Engineer: The target is an SDR family NAD(P)-dependent oxidoreductase from Mycobacteriales.

Target sequence, possibly a single domain: MTNTATFTTLITGVSSGLGAELARQSAALGHDLALCARRTDRLDELATEITASNPSVTVRTYALDVTEGDAVREVFRTADADAGGLDRI

Starting nanobody: QVQLQESGGGLVQPGGSLRLSCAASGDISSLKKAGWYRQSPGKQRELVATIHSNGYENHVYSVKGRFTISRENAKNAWYLQMNSLKPEDTGVYYCHALDYSRENSWGQGTQVTVSS

Predicted starting complex, target first:
Amino acid sequence: MTNTATFTTLITGVSSGLGAELARQSAALGHDLALCARRTDRLDELATEITASNPSVTVRTYALDVTEGDAVREVFRTADADAGGLDRI
Amino acid sequence: QVQLQESGGGLVQPGGSLRLSCAASGDISSLKKAGWYRQSPGKQRELVATIHSNGYENHVYSVKGRFTISRENAKNAWYLQMNSLKPEDTGVYYCHALDYSRENSWGQGTQVTVSS
Repeated sequence: MTNTATFTTLITGVSSGLGAELARQSAALGHDLALCARRTDRLDELATEITASNPSVTVRTYALDVTEGDAVREVFRTADADAGGLDRI
Repeated sequence: QVQLQESGGGLVQPGGSLRLSCAASGDISSLKKAGWYRQSPGKQRELVATIHSNGYENHVYSVKGRFTISRENAKNAWYLQMNSLKPEDTGVYYCHALDYSRENSWGQGTQVTVSS
């Protein structure tokens, strides 16, 4: 089924209920995820939940303050390298 | 893709420790993530811990602080150090690997029994 490209979706602001639901639905569609928020403790819980439900999906978390431009660029570079390329933001 | 074999299971008293090993037939530096799952009788297989190619780790809440996953690329192996074992940790433990083609590989399982 997934015979061409692996999608990796980067999602910021995931600590809210809407962002978390977007993450769950993206994983259900087969997307790998890079989850970003200022605090990673709740992101790690979500990543664990999604991983448990989707063993073929890779979920990673990154601490990020979106108001800091250098940090945003560095997180994007790191997540891109970890995933072999980002497909969505 | 890779063939996986667990070892290190056994019978242990509550509060004890065990170290599980997963030996892979191929180079594990090419794996996207590696991990451990467990299955108790009459229950579904559940996630225990994962370690990713970039070093990122997940642990389920019930084992956080007690279990540690690690990887040794030179030996094509990863490990689960289990401390402070409880009877509810009893089950068959399976190692798991995911490669970049999204192919899952599973071991045959090793029994861990924590007797009360």

Analyst: All structures and binding changes here are computed predictions, not laboratory measurements.

Engineer: With each chain numbered sequentially, the first trial changes binder asparagine 54 to aspartate. In CDR2, Asn54 touches target Arg60 and hydrogen-bonds to target Asp82. What happens?

Analyst: The edit is predicted to be neutral, so the starting design remains the incumbent. Asp54 forms a salt bridge with target Arg60 but also sits near the negative Asp82. Attraction and repulsion may cancel.

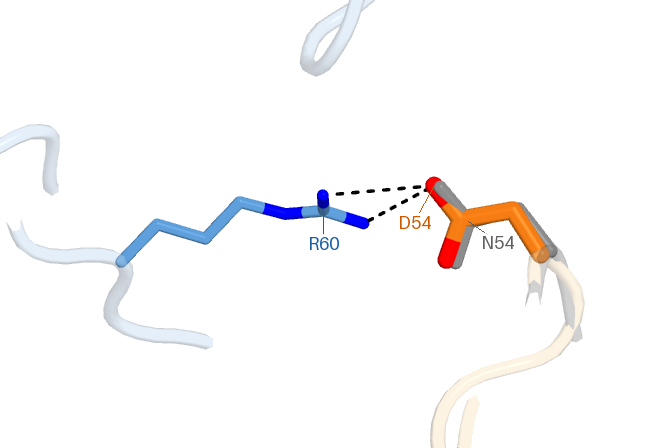
Asparagine 54 to aspartate beside target Arg60, with the old binder laid onto the new pose, the old side chain gray, the new one orange and the target blue. The close-ups each come from a single predicted structure, whose polar contacts are dashed; the discussion ignores those that don't recur across predictions.

Engineer: What about tyrosine 56 to valine with leucine 98 to isoleucine? Tyr56, in CDR2, hydrogen-bonds to target Asp44 and Thr61 and lies against Arg60. Leu98, in CDR3, rests on target Ser56.

Analyst: The predicted effect is negative, and the variant cannot be placed reliably. Valine lacks tyrosine's reach and hydroxyl, but either edit could be responsible.

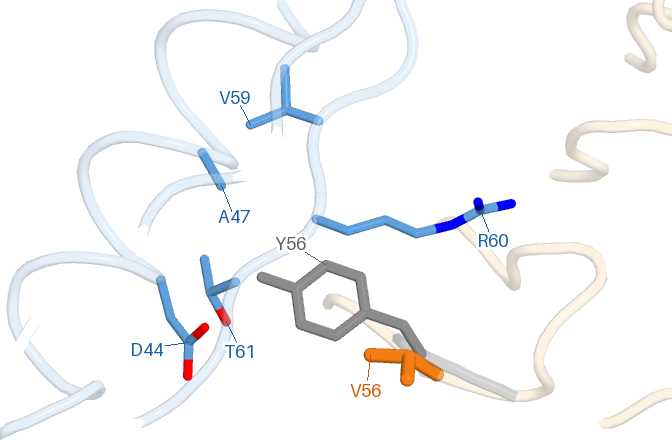
Tyrosine 56 to valine, laid onto the earlier pose, with target Asp44, Arg60 and Thr61.

Engineer: Next is lysine 33 to threonine with leucine 98 to phenylalanine. Lys33, in CDR1, hydrogen-bonds to the backbone of target Pro55 and Val57, flanking the serine that binder Leu98 touches.

Analyst: This is expected to be a weaker binder. Its contacts are uncertain. Threonine may be too short to reach that backbone, and phenylalanine too bulky beside it.

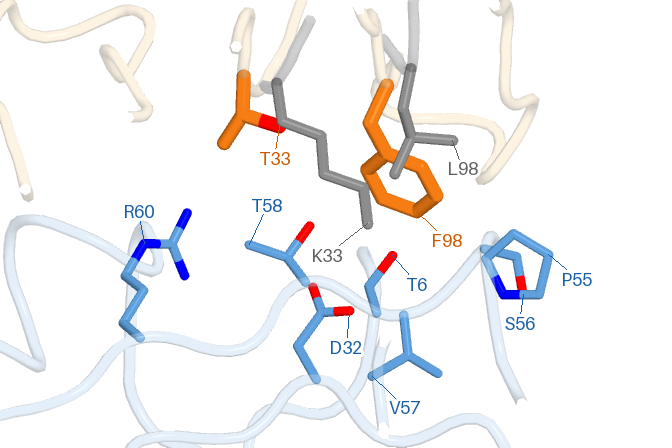
Lysine 33 to threonine and leucine 98 to phenylalanine, near target Pro55 through Thr58.

Engineer: And tyrosine 56 to arginine alone, replacing the ring that meets target Asp44, Arg60 and Thr61?

Analyst: That is predicted to destabilize the complex. No dependable arrangement emerges, though a positive charge next to target Arg60 could plausibly be repelled.

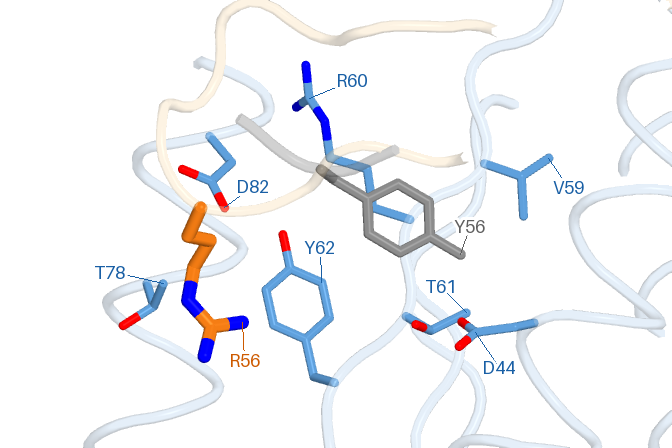
Tyrosine 56 to arginine, laid onto the earlier pose, with target Asp44, Arg60, Thr61 and Asp82.

Engineer: Binder Ser53, in CDR2, only grazes target Arg60. How does serine 53 to arginine fare?

Analyst: It is predicted to be deleterious, with the binding geometry unresolved. Even a marginal position may have trouble holding a long, positive side chain near the target's arginine.

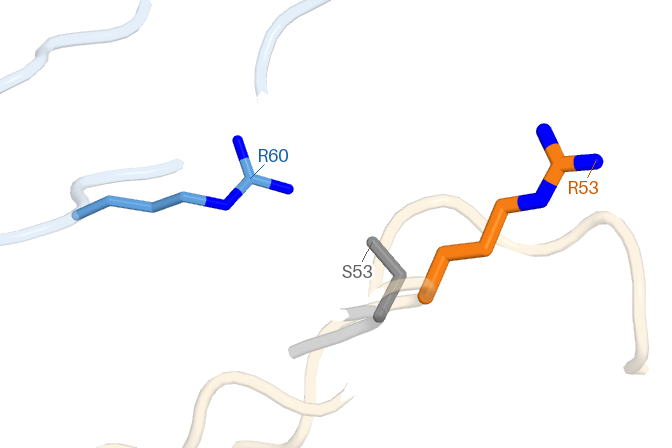
Serine 53 to arginine, beside target Arg60.

Engineer: Take tyrosine 56 to phenylalanine with leucine 98 to phenylalanine. The tyrosine hydrogen-bonds to target Asp44 and Thr61, and the leucine touches target Ser56.

Analyst: The pair has a negative predicted effect and gives no trustworthy placement. Phenylalanine keeps the ring at 56 without its hydrogen-bonding hydroxyl, but the edit at 98 could equally explain the result.

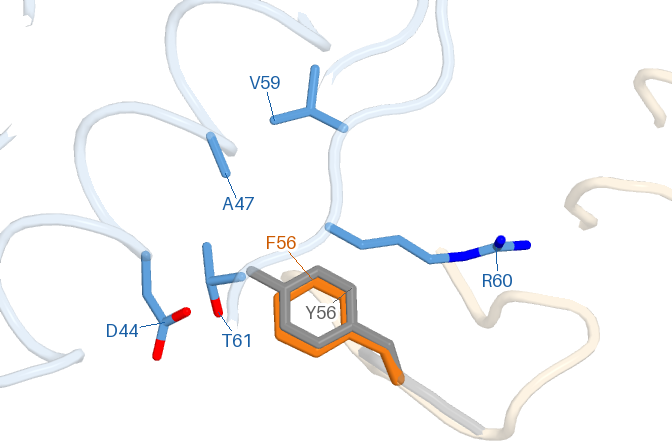
Tyrosine 56 to phenylalanine, laid onto the earlier pose, with target Asp44, Arg60 and Thr61.

Engineer: What about asparagine 58 to histidine? This CDR2 residue sits against Thr48 on a target helix.

Analyst: It is predicted to stabilize the complex, and this design becomes the incumbent. His58 hydrogen-bonds to target Thr48 and leans on Asp44, so a polar ring may suit this surface by doing both. Elsewhere, binder Lys64 gains a salt bridge to target Asp44, while binder Tyr56 trades its bond with Asp44 for one to the target's Thr61 backbone.

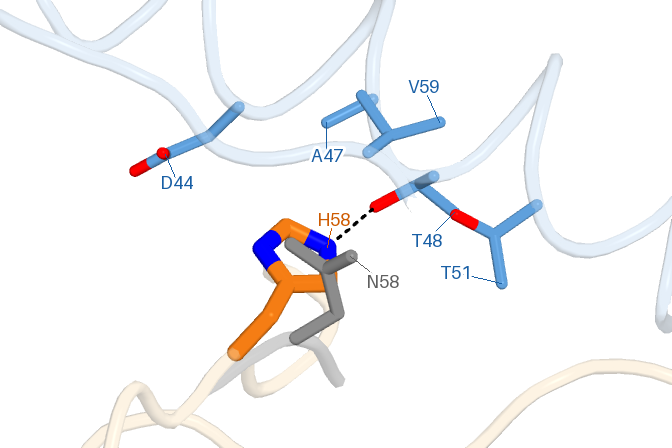
Asparagine 58 to histidine, with target Asp44, Ala47, Thr48 and Thr51.

Engineer: On that design comes lysine 33 to arginine. The lysine bonds to the backbone of target Pro55 and Val57 and now also touches Thr58.

Analyst: The predicted effect is strongly negative, and the contacts cannot be read with confidence. The charge is unchanged, so arginine's broader tip may fit poorly in this particular design.

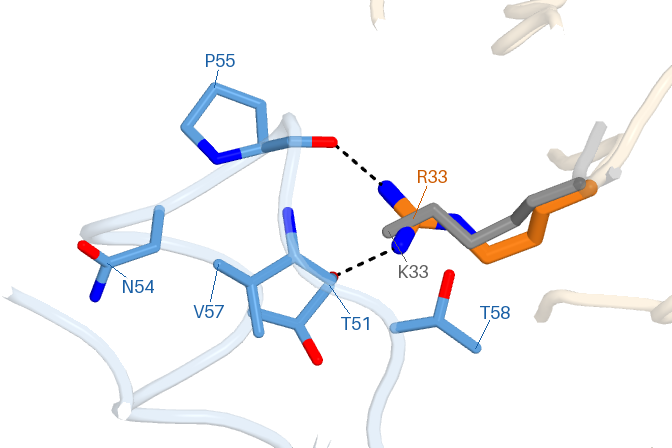
Lysine 33 to arginine, with target Pro55, Val57 and Thr58.

Engineer: And serine 101 to aspartate, where CDR3 just brushes target Thr4?

Analyst: The variant is expected to be a weaker binder. Asp101 makes no persistent target contact, and binder Asn104 gains a hydrogen bond to target Ser56. These contacts do not explain the decline.

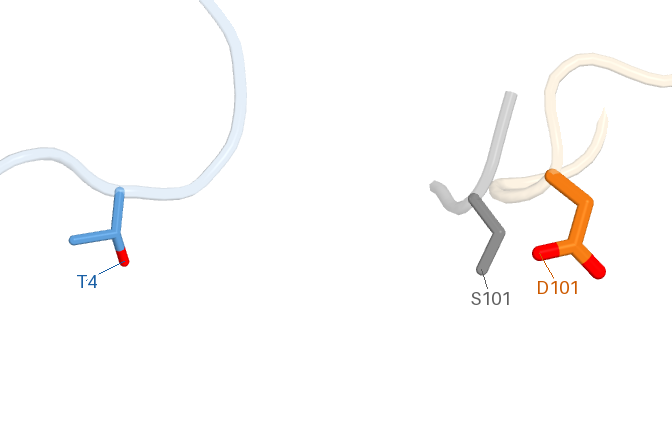
Serine 101 to aspartate, near target Thr4.

Engineer: What does leucine 98 to phenylalanine do by itself, at the contact with target Ser56?

Analyst: It is predicted to destabilize the complex severely, leaving no reliable binding mode. Here the edit is isolated, which suggests that a large, rigid ring fits badly against this target loop.

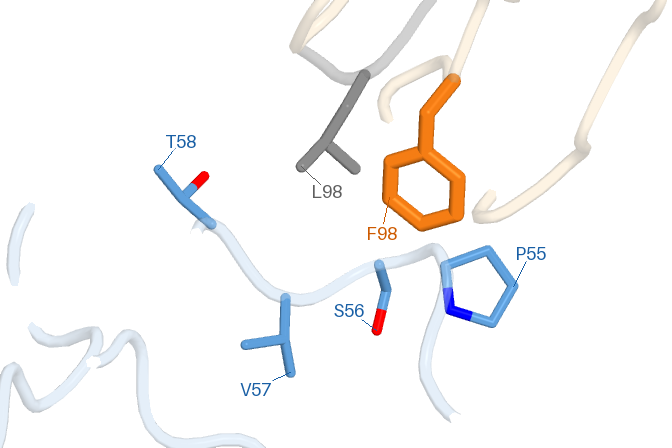
Leucine 98 to phenylalanine, with target Pro55 through Thr58.

Engineer: Now histidine 52 to arginine with asparagine 54 to methionine, both in CDR2. His52 lies against target Arg60 and hydrogen-bonds to it, and Asn54 bonds to target Asp82.

Analyst: Together they are predicted to be highly deleterious. The geometry is uncertain, but arginine could repel target Arg60, and methionine cannot replace the amide's hydrogen bond. Their shares cannot be separated.

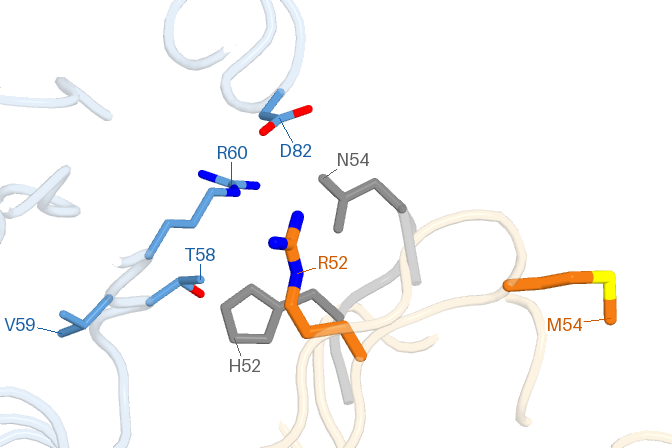
Histidine 52 to arginine and asparagine 54 to methionine, with target Thr58, Arg60 and Asp82.

Engineer: How about tyrosine 100 to serine? That CDR3 ring makes only glancing contact with target Thr4.

Analyst: The predicted effect is positive, so Ser100 joins His58 in the incumbent. The serine has no lasting target contact. Binder His52 gains contact with target Thr58 and binder Asn104 bonds to target Ser56, while binder Arg102 loses its bond to the target's Gly30 backbone. Any benefit seems indirect, perhaps from CDR3 settling differently.

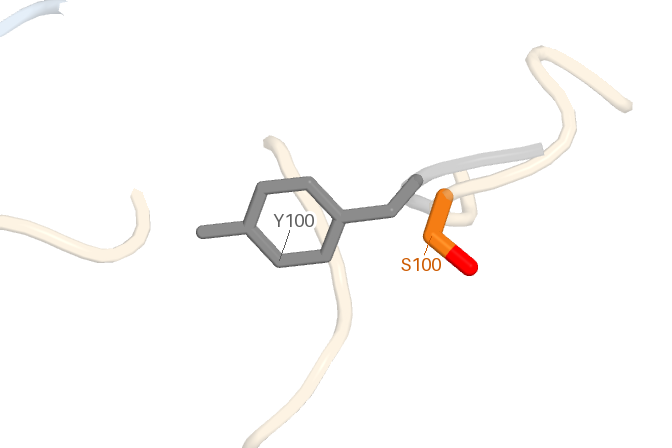
Tyrosine 100 to serine, with no target residue close enough to be drawn.

Engineer: Next is leucine 98 to phenylalanine with asparagine 104 to threonine. Leu98 now touches target Ser56 and Val57. Asn104, also in CDR3, meets target Pro55 and bonds to Ser56.

Analyst: This is expected to be a much weaker binder, and it has no credible placement. Phe98 alone already carries a large predicted penalty, so the trial says little about threonine.

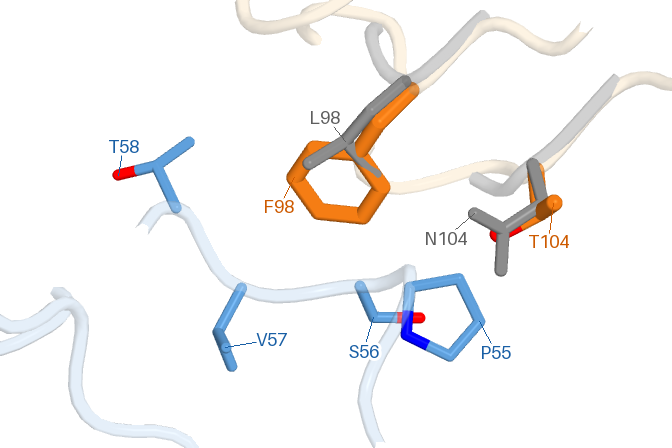
Leucine 98 to phenylalanine and asparagine 104 to threonine, laid onto the earlier pose, with target Pro55 through Thr58.

Engineer: What about histidine 52 to tyrosine with histidine 58 to tyrosine? The first contacts target Thr58 and Arg60, the second target Asp44 and Thr48.

Analyst: The pair is predicted to destabilize the complex greatly. The new contacts are unclear. Tyrosine is longer and holds its polar group farther out, which could disrupt either site.

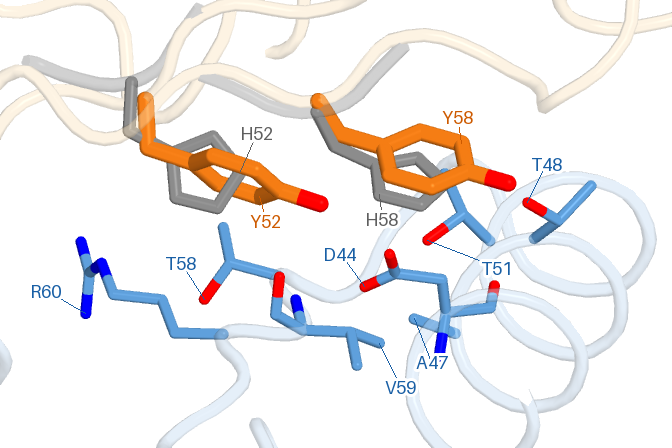
Histidines 52 and 58 to tyrosine, laid onto the earlier pose, with target Asp44, Thr48, Thr58 and Arg60.

Engineer: Take lysine 33 to arginine with tyrosine 56 to histidine. Lys33 bonds to the target's Pro55 and Val57 backbone and touches Thr58. Tyr56 lies against target Arg60 and bonds to Thr61.

Analyst: The combination is predicted to be strongly beneficial and becomes the incumbent. The nanobody shifts on the target. Arg33 hydrogen-bonds to target Thr58 and the Pro55 backbone, while His56 touches and hydrogen-bonds to both target Arg60 and Asp82. Binder His58 now meets Arg60 too. In the framework, Glu46 gains contact with target Thr48, and Leu47 leaves target Thr48 and Thr51.

Arg33 alone is predicted to be very harmful in the earlier design, so the smaller residue at 56 may permit a pose that accommodates it. His56 is never tried alone, and Ser100 is also present now, so neither edit can take sole credit.

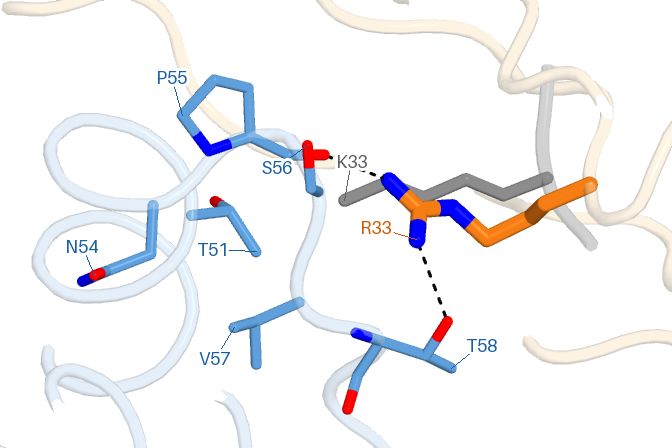
Lysine 33 to arginine, with target Pro55, Ser56, Val57 and Thr58.

Engineer: From there, what about histidine 52 to aspartate with histidine 58 to leucine? His52 touches target Thr58 and bonds to Arg60. His58 now rests against target Arg60 and bonds to Thr61.

Analyst: The predicted effect is sharply negative. The pose moves, Asp52 holds no steady contact, and Leu58 sits against target Ala47. Binder Arg33 also loses target Thr58. Removing both rings probably undoes the network around target Arg60, and an opposite charge does not guarantee a salt bridge.

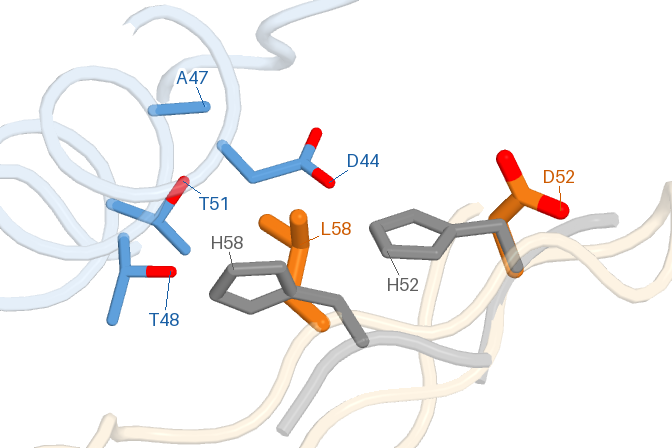
Histidine 58 to leucine and histidine 52 to aspartate, with the old binder laid onto the new pose, near target Asp44, Ala47, Thr48 and Thr51.

Engineer: And asparagine 104 to glycine, where the side chain touches target Pro55 and hydrogen-bonds to Ser56?

Analyst: It is predicted to be neutral, so the incumbent keeps Asn104. Glycine makes no regular target contact, while binder Arg102 gains a salt bridge to target Asp32 and loses its backbone bond to target Ser56. The asparagine's contacts may be minor, or the bridge may compensate.

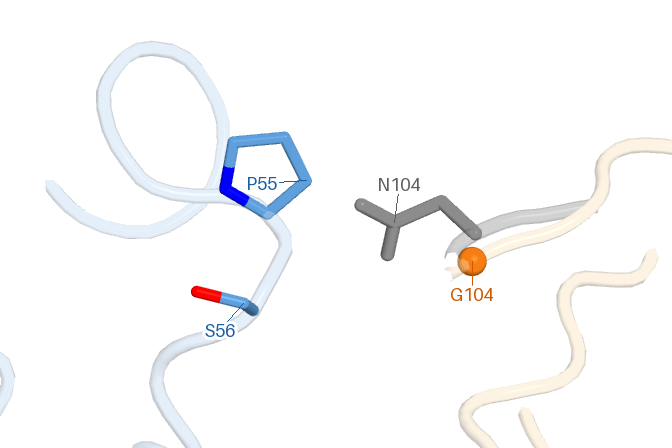
Asparagine 104 to glycine, beside target Pro55 and Ser56.

Engineer: Which design is best overall?

Analyst: The one carrying lysine 33 to arginine, tyrosine 56 to histidine, asparagine 58 to histidine and tyrosine 100 to serine. It is expected to be a much stronger binder than the start, and its interface is predicted with confidence.

Final sequence: QVQLQESGGGLVQPGGSLRLSCAASGDISSLKRAGWYRQSPGKQRELVATIHSNGHEHHVYSVKGRFTISRENAKNAWYLQMNSLKPEDTGVYYCHALDSSRENSWGQGTQVTVSS

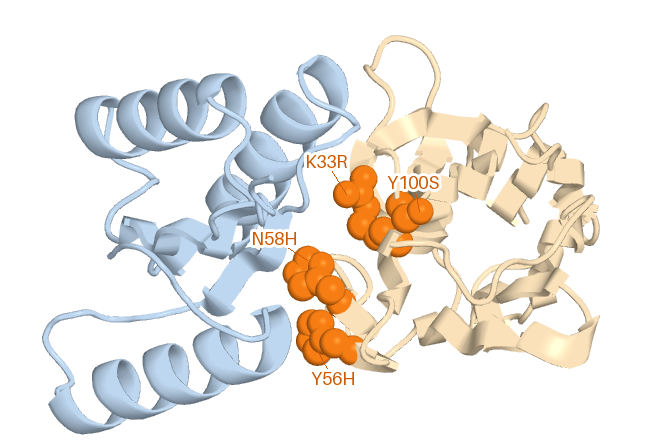
The whole final complex, with the target pale blue, the binder pale orange and the side chains that differ from the start as orange spheres.

Engineer: So what does this target want from a binder?

Analyst: The predictions favor compact, hydrogen-bonding rings around target Arg60. Binder histidines 52, 56 and 58 all touch it, and reach target Thr58, Asp82 and Thr61 respectively, while binder Asn54 bonds to the Asp82 backbone. Along target Pro55 through Thr58, they favor leucine at binder position 98 and a long, positive side chain at 33: lysine alongside Tyr56, or arginine in the design with His56. Serine is preferred to tyrosine at 100, and 104 tolerates glycine.

The modelled interface also includes a salt bridge from binder Lys32 to target Asp32, and framework Tyr61 lying against target Thr40, Leu43 and Thr61 through Ala63, though no trial edits either position.

The predictions argue against phenylalanine at binder position 98, arginine at 53 or 56 near target Arg60, aspartate at 101, and the two tried ways of replacing His52 and His58 together. They also favor judging each side chain in context, since Arg33 appears in both a much weaker predicted binder and the best one.